# A nanobody interface with a Bifidobacterium helix-turn-helix protein

A helical phenylalanine, touched by aromatic rings from two loops of the starting nanobody, marks the site studied here. It belongs to the target, a helix-turn-helix domain-containing protein from Bifidobacterium. Every complex described is a computed model, and every binding outcome is a prediction rather than a measurement.

Target sequence: MLFNMNELVHAGVNTNMKQWLADQHISYRALARILRISSSSVCKKVNGSVSWQADELHTLNRQFGLSADFVLGFCDKAKVLQPV

Starting nanobody (VHH): QVQLQESGGGLVQAGGSLRLSCAASGSTSGISYTGWYRQAPGKQRELLASIFSVGVTDYADSVKDRFTISRDNAKNTVYLQINSLKPEDTAVYYCNSQKYGPGLRVDEYWGQGTQVTVSS

Here is the predicted structure of the unmutated complex.
């Protein structure tokens, strides 16, 4: 069983969203309410264990200006492509 | 440019209540977040309560049963109701508003603060 090794790997990975939320001091609880999902789901998604859903990406873009590429980790840090 | 003006502070006896106001003026369209903070002498500024443009609120555990954040969009004003005040709540209270822009840009605005003093 590699469950503990997966947790250690994810605990060492700092996703774009995890870093961004920490920088903005936004709690997982507040984000969970904004996205209408559980705090446990937010925790899993920001740690990279569970994928973001399309409606969540739309909400993150609308509320915070974050691109899907940034949220999904396809961009290097700080690269955000937003229509004006 | 956004300007924030806090008001509603003052001297109050322990157990009392105050309602703080954070009035926003200027180019207020696009504000996505407003938070109330406080700073006592010799301490770091701490976040107390947050309200997001969609109406979601969040509170620090230390104040969640005593403080309530709310918003009146017609007046561009965010309120903090602070109840059951204790001498340790004595601090300068600040509001902070943020706009989120492209390129991970966050435009952040602070008020000048309002003093709350709680006597025993």

Numbering runs sequentially along each chain and follows no antibody scheme. Each mutant is made from, and compared with, the best design so far, called the parent.

In the binder's CDR2, Phe52 rests against target Ile26, Ala30, Ile34 and Phe64, while Asp58 forms a hydrogen bond with target Ser27 and a salt bridge with target Arg29. In CDR3, Tyr100 lies against target Trp20 and Phe64, and Leu104 against target Phe70 and Val80.

## The hydrophobic patch and neighbouring target Gln63

The CDR2 substitution p.Phe52Tyr is predicted to impair binding. The parent's phenyl ring meets target Ile26, Ala30, Ile34 and Phe64, whereas the mutant cannot be placed reliably on the target. Tyrosine adds only a hydroxyl, so a plausible cost is the burial of a polar group among nonpolar side chains.

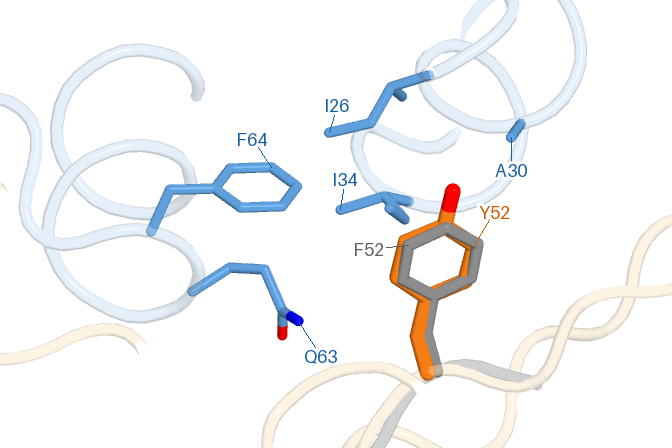
The p.Phe52Tyr site, with the old side chain in gray, the new one in orange, and target Ile26, Ala30, Ile34, Gln63 and Phe64 in blue. Throughout, dashed lines are the polar contacts of just the one model drawn; the description keeps to bonds found in a majority of the models.

In CDR1, p.Ser32Asn is superior by the score. Serine only grazes target Gln63, but the longer asparagine amide forms a hydrogen bond to its backbone, which probably steadies the complex. Binder Asp58 also gains packing against target Arg29, and binder Leu104 against target Lys77. This mutant becomes the parent.

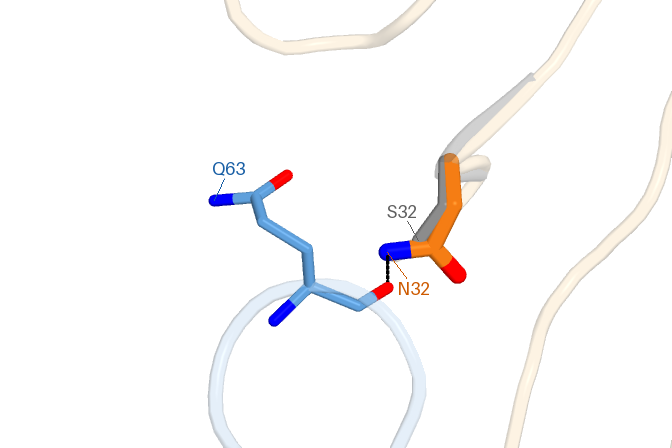
Substitution p.Ser32Asn beside target Gln63.

Back in CDR2, p.Phe52Arg is predicted to impair binding severely. No dependable arrangement replaces the ring's contacts with the hydrophobic patch. Arginine is charged and costly to strip of water, so this result, like that for tyrosine, suggests that the patch disfavors polar groups. The parent keeps Phe52.

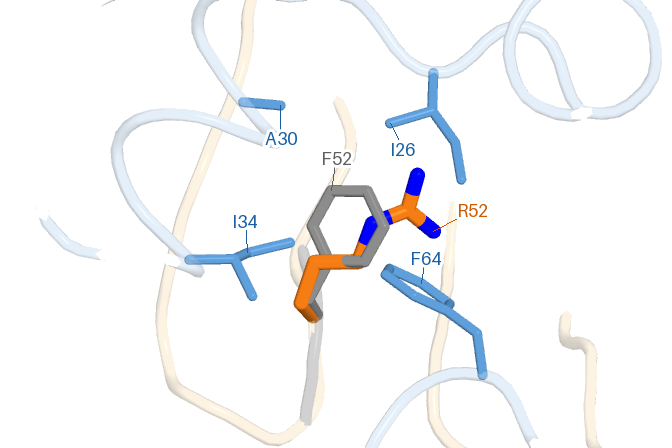
The p.Phe52Arg mutant laid onto the parent's pose, with target Ile26, Ala30, Ile34 and Phe64.

## CDR3 and the surface around target Gln24 and Gly65

The CDR3 mutant p.Gly101Leu is level with the parent by the score. Glycine lightly touches target Phe64 and Gly65, and leucine makes no consistent contact. The added hydrophobic bulk apparently finds nothing to cover, and it is not retained.

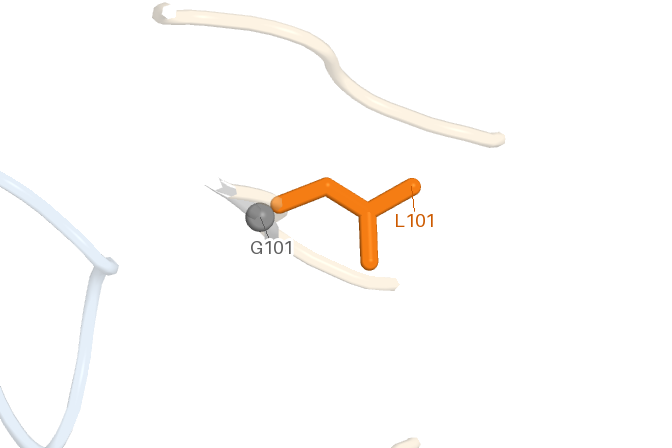
Substitution p.Gly101Leu, with no target residue near enough to be drawn.

Combining p.Ser53Asn in CDR2 with p.Val106Ala in CDR3 gives a mutant far inferior by the score. In the parent, Ser53 hydrogen-bonds to target Gln63 and Val106 skims target Gln24; the mutant's placement is uncertain. Asparagine may be too long to preserve the serine's bond, but the two substitutions cannot be separated, and both are dropped.

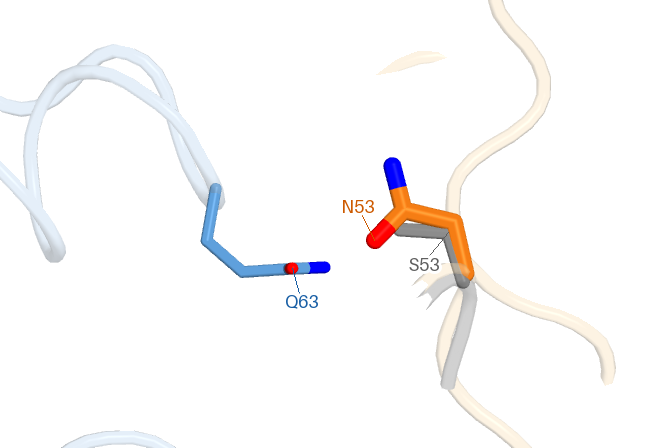
The p.Ser53Asn site with target Gln63.

For p.Pro102Ala, the prediction is a large impairment of binding. The binder's proline makes only marginal contact with target Gly65, and the mutant yields no trustworthy complex, so contacts do not explain the loss. Proline restricts the backbone and may help to shape CDR3 in this particular parent, which stays in place.

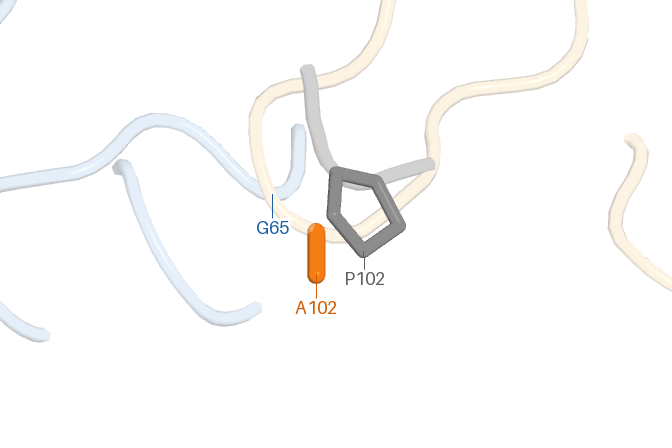
Substitution p.Pro102Ala next to target Gly65.

The pair p.Gly101Leu and p.Pro102Ala is likewise far inferior by the score. Faint contacts with target Phe64 and Gly65 give way to an unresolved binding mode. The single mutants point to the alanine as the likely cause, with leucine offering no rescue.

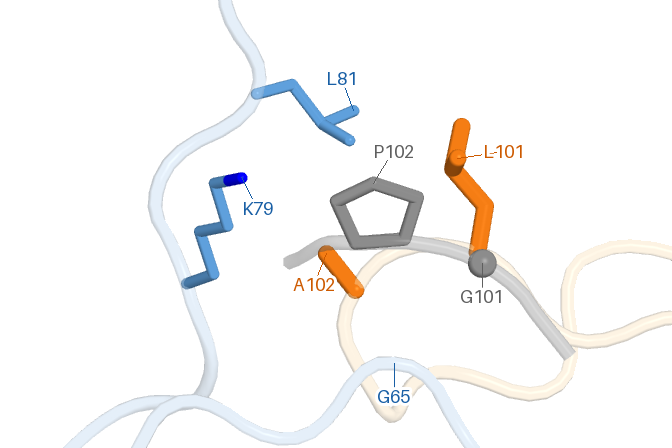
Substitutions p.Gly101Leu and p.Pro102Ala with target Gly65, Lys79 and Leu81.

Nearby in CDR3, p.Tyr100Val is expected to impair binding greatly. Tyrosine lies against target Trp20 and Phe64, while the valine mutant has no reliable fit. A short, branched side chain probably cannot span these two aromatic rings, hydrophobic though it is. The parent retains Tyr100.

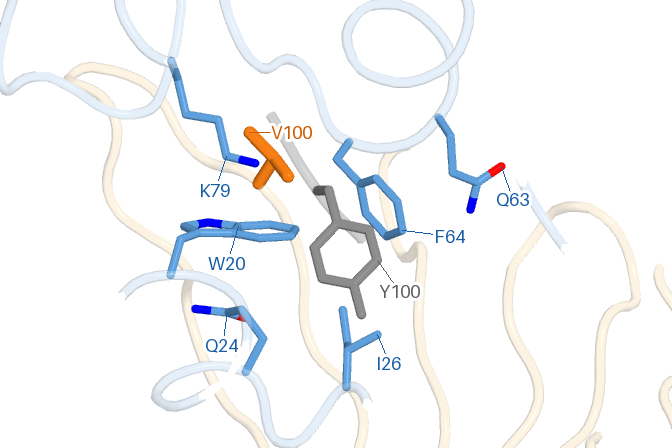
Substitution p.Tyr100Val among target Trp20, Gln24, Ile26, Gln63, Phe64 and Lys79.

The pair p.Gln98Arg and p.Pro102Ala is predicted to improve binding greatly. Binder Gln98 scarcely reaches target Gln24, whereas the longer arginine hydrogen-bonds to its backbone. Binder Ala102, like the proline, only brushes target Gly65. The nanobody framework also joins in: its Tyr37 and Leu47 settle against target His25, and the tyrosine adds a hydrogen bond.

Because p.Pro102Ala alone is far inferior on the same parent, the gain can be traced to the arginine. Its new anchor may make the proline's rigidity dispensable, although nothing shows that alanine itself helps. Both substitutions pass into the new parent.

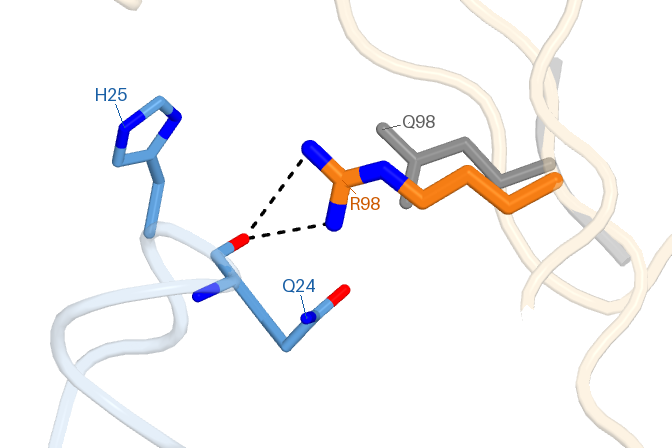
The p.Gln98Arg site with target Gln24 and His25.

## The flanks at target Arg29 and Phe70

In CDR2, p.Asp58Leu proves far inferior by the score. Aspartate hydrogen-bonds to target Ser27, pairs its charge with target Arg29, and lies against both that arginine and target Ala30. Leucine offers only packing against target Ala30 and Arg33, and the framework contacts with target His25 disappear. Binder Phe52, Ser53 and Val54 gain contacts with target Gln63, suggesting a shifted binder that fails to make up for the lost polar bonds. The aspartate stays.

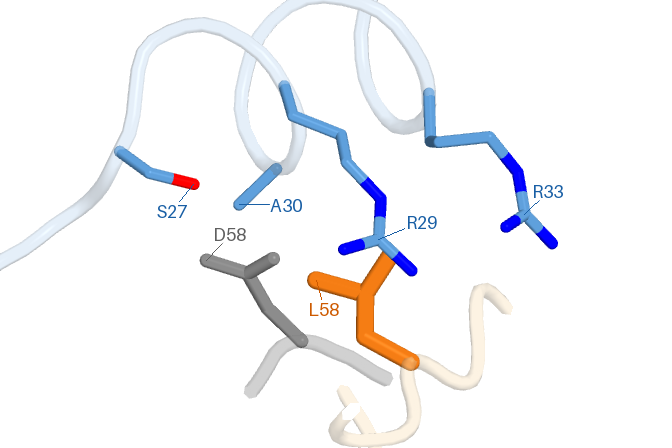
Substitution p.Asp58Leu with target Ser27, Arg29, Ala30 and Arg33.

Predicted binding is essentially unchanged by p.Leu104Gly in CDR3. Leucine covers target Phe70, Lys77, Val80 and Leu81, while glycine merely skirts target Gly65 and Leu66. Binder Arg98 gains packing against target Gln24, which may compensate, or the leucine may contribute less than its contacts imply. The parent is kept.

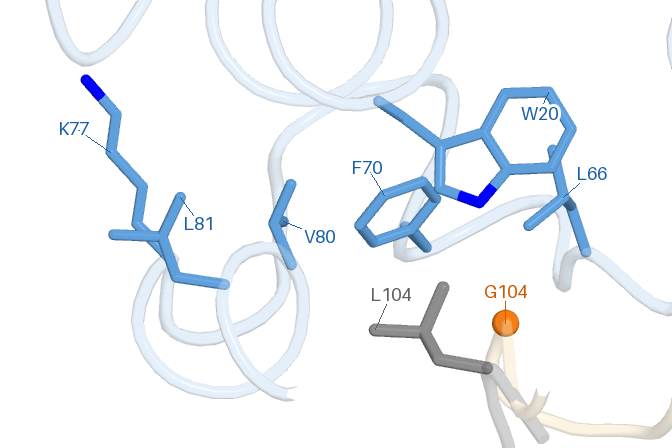
Substitution p.Leu104Gly with target Trp20, Leu66, Phe70, Lys77, Val80 and Leu81.

Together, p.Asn32Tyr and p.Leu104Thr are predicted to impair binding sharply. The parent's hydrogen bond to the target Gln63 backbone and its packing around target Phe70 cannot be followed in the mutant, whose position is too uncertain. Since binder position 104 tolerates glycine, suspicion falls on the bulky tyrosine, but a penalty from threonine is not excluded. Neither is adopted.

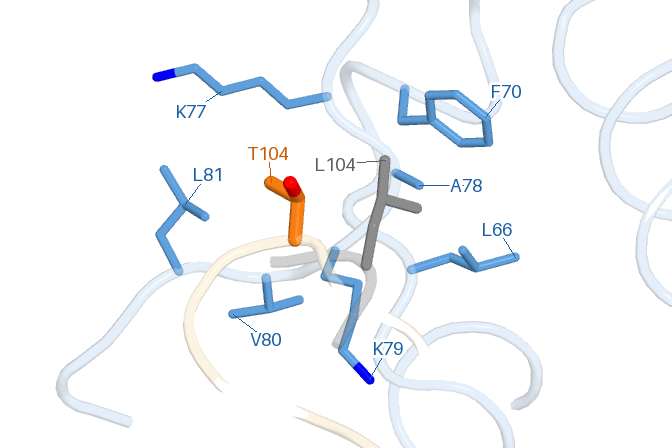
The p.Leu104Thr site with target Leu66, Phe70 and Lys77 through Leu81.

The mutant p.Asp58Thr is inferior by the score. Threonine keeps contact with target Ala30 but forms neither the bond to target Ser27 nor the salt bridge to target Arg29. Framework packing against target His25 is lost, as is the contact of binder Phe52 with target Ala30. Taken with the leucine result, this suggests that the position needs a carboxylate, which a small, neutral polar group cannot replace.

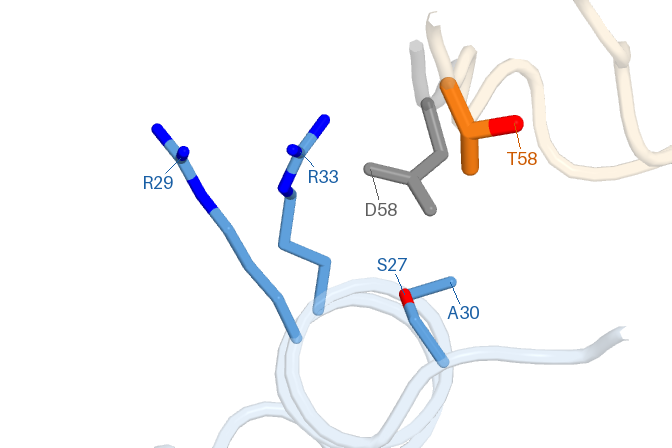
Substitution p.Asp58Thr with target Ser27, Arg29, Ala30 and Arg33.

## Along target Gln63, Phe64 and Gly65

A mutant carrying p.Asn32Pro and p.Phe52Tyr is far inferior by the score. Proline, which has no hydrogen-bond donor, loses the bond to the target Gln63 backbone and keeps only a glancing contact. Tyrosine still meets target Ile26, Ala30, Ile34 and Phe64, although it was unfavorable alone in the starting design. The lost bond and the added hydroxyl may both contribute, and the parent is unchanged.

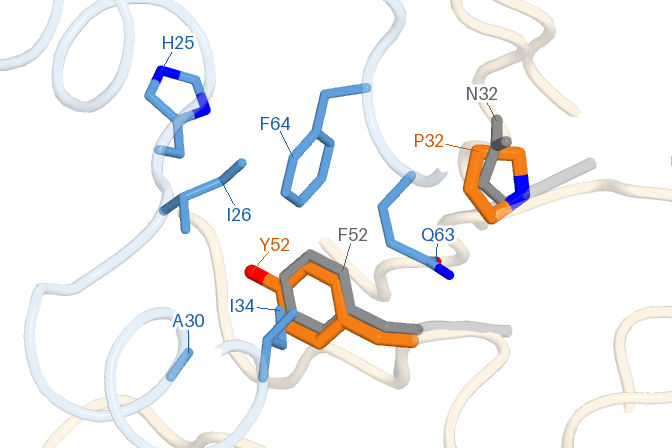
Substitutions p.Asn32Pro and p.Phe52Tyr with target His25, Ile26, Ala30, Ile34, Gln63 and Phe64.

With p.Gly101Leu and p.Val106Ile in CDR3, predicted binding stays about the same. Before and after, binder residue 101 hardly touches target Phe64 and Gly65, and binder residue 106 only grazes target Gln24. The larger side chains seem to add no useful packing and are not carried forward.

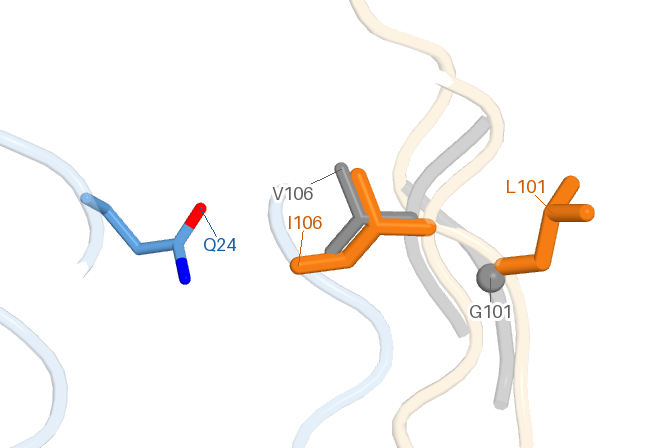
Substitutions p.Gly101Leu and p.Val106Ile with target Gln24.

In the same loop, p.Gly101Ala with p.Gly103Glu is comparable to the parent by the score. Alanine preserves the faint contacts with target Phe64 and Gly65. Glutamate remains near target Gly65, loses a slight contact with target Val80 and forms no salt bridge. Both positions appear peripheral, and the parent stands.

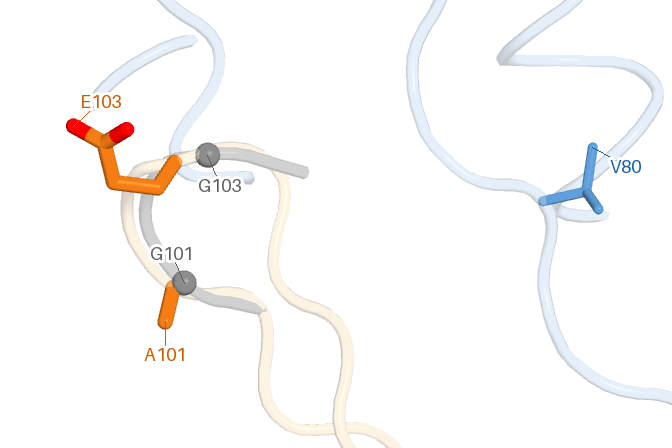
Substitutions p.Gly101Ala and p.Gly103Glu with target Val80.

## The interface as a whole

The best design carries p.Ser32Asn, p.Gln98Arg and p.Pro102Ala. It is far superior to the starting nanobody by the score, and its interface is modelled with confidence.

Final nanobody: QVQLQESGGGLVQAGGSLRLSCAASGSTSGINYTGWYRQAPGKQRELLASIFSVGVTDYADSVKDRFTISRDNAKNTVYLQINSLKPEDTAVYYCNSRKYGAGLRVDEYWGQGTQVTVSS

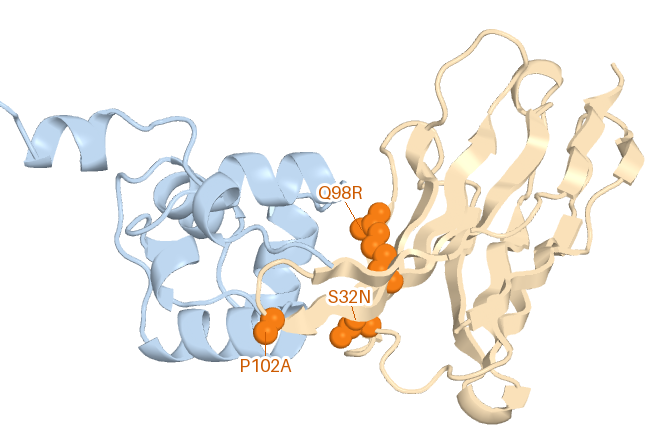
The whole final complex, with the target in pale blue, the binder in pale orange, and side chains that differ from the start as orange spheres.

The predictions favor a binder with two aromatic contacts around target Phe64: a nonpolar phenylalanine at position 52 for the patch of target Ile26, Ala30 and Ile34, and a tyrosine at 100 against target Trp20. Around them, they favor an aspartate at 58 for target Ser27 and Arg29, with an asparagine at 32 and an arginine at 98 reaching the target backbone at Gln63 and Gln24, respectively. Framework contact from Tyr37 and Leu47 to target His25 accompanies this arrangement, although it is not tested directly.

Binder positions 101, 103, 104 and 106 each accept some change without predicted gain, while alanine at 102 is tolerated only alongside Arg98 among the mutants examined. The models argue against polar or charged groups at binder position 52, a small aliphatic residue at 100, loss of the carboxylate at 58 and, less certainly, tyrosine or proline at 32.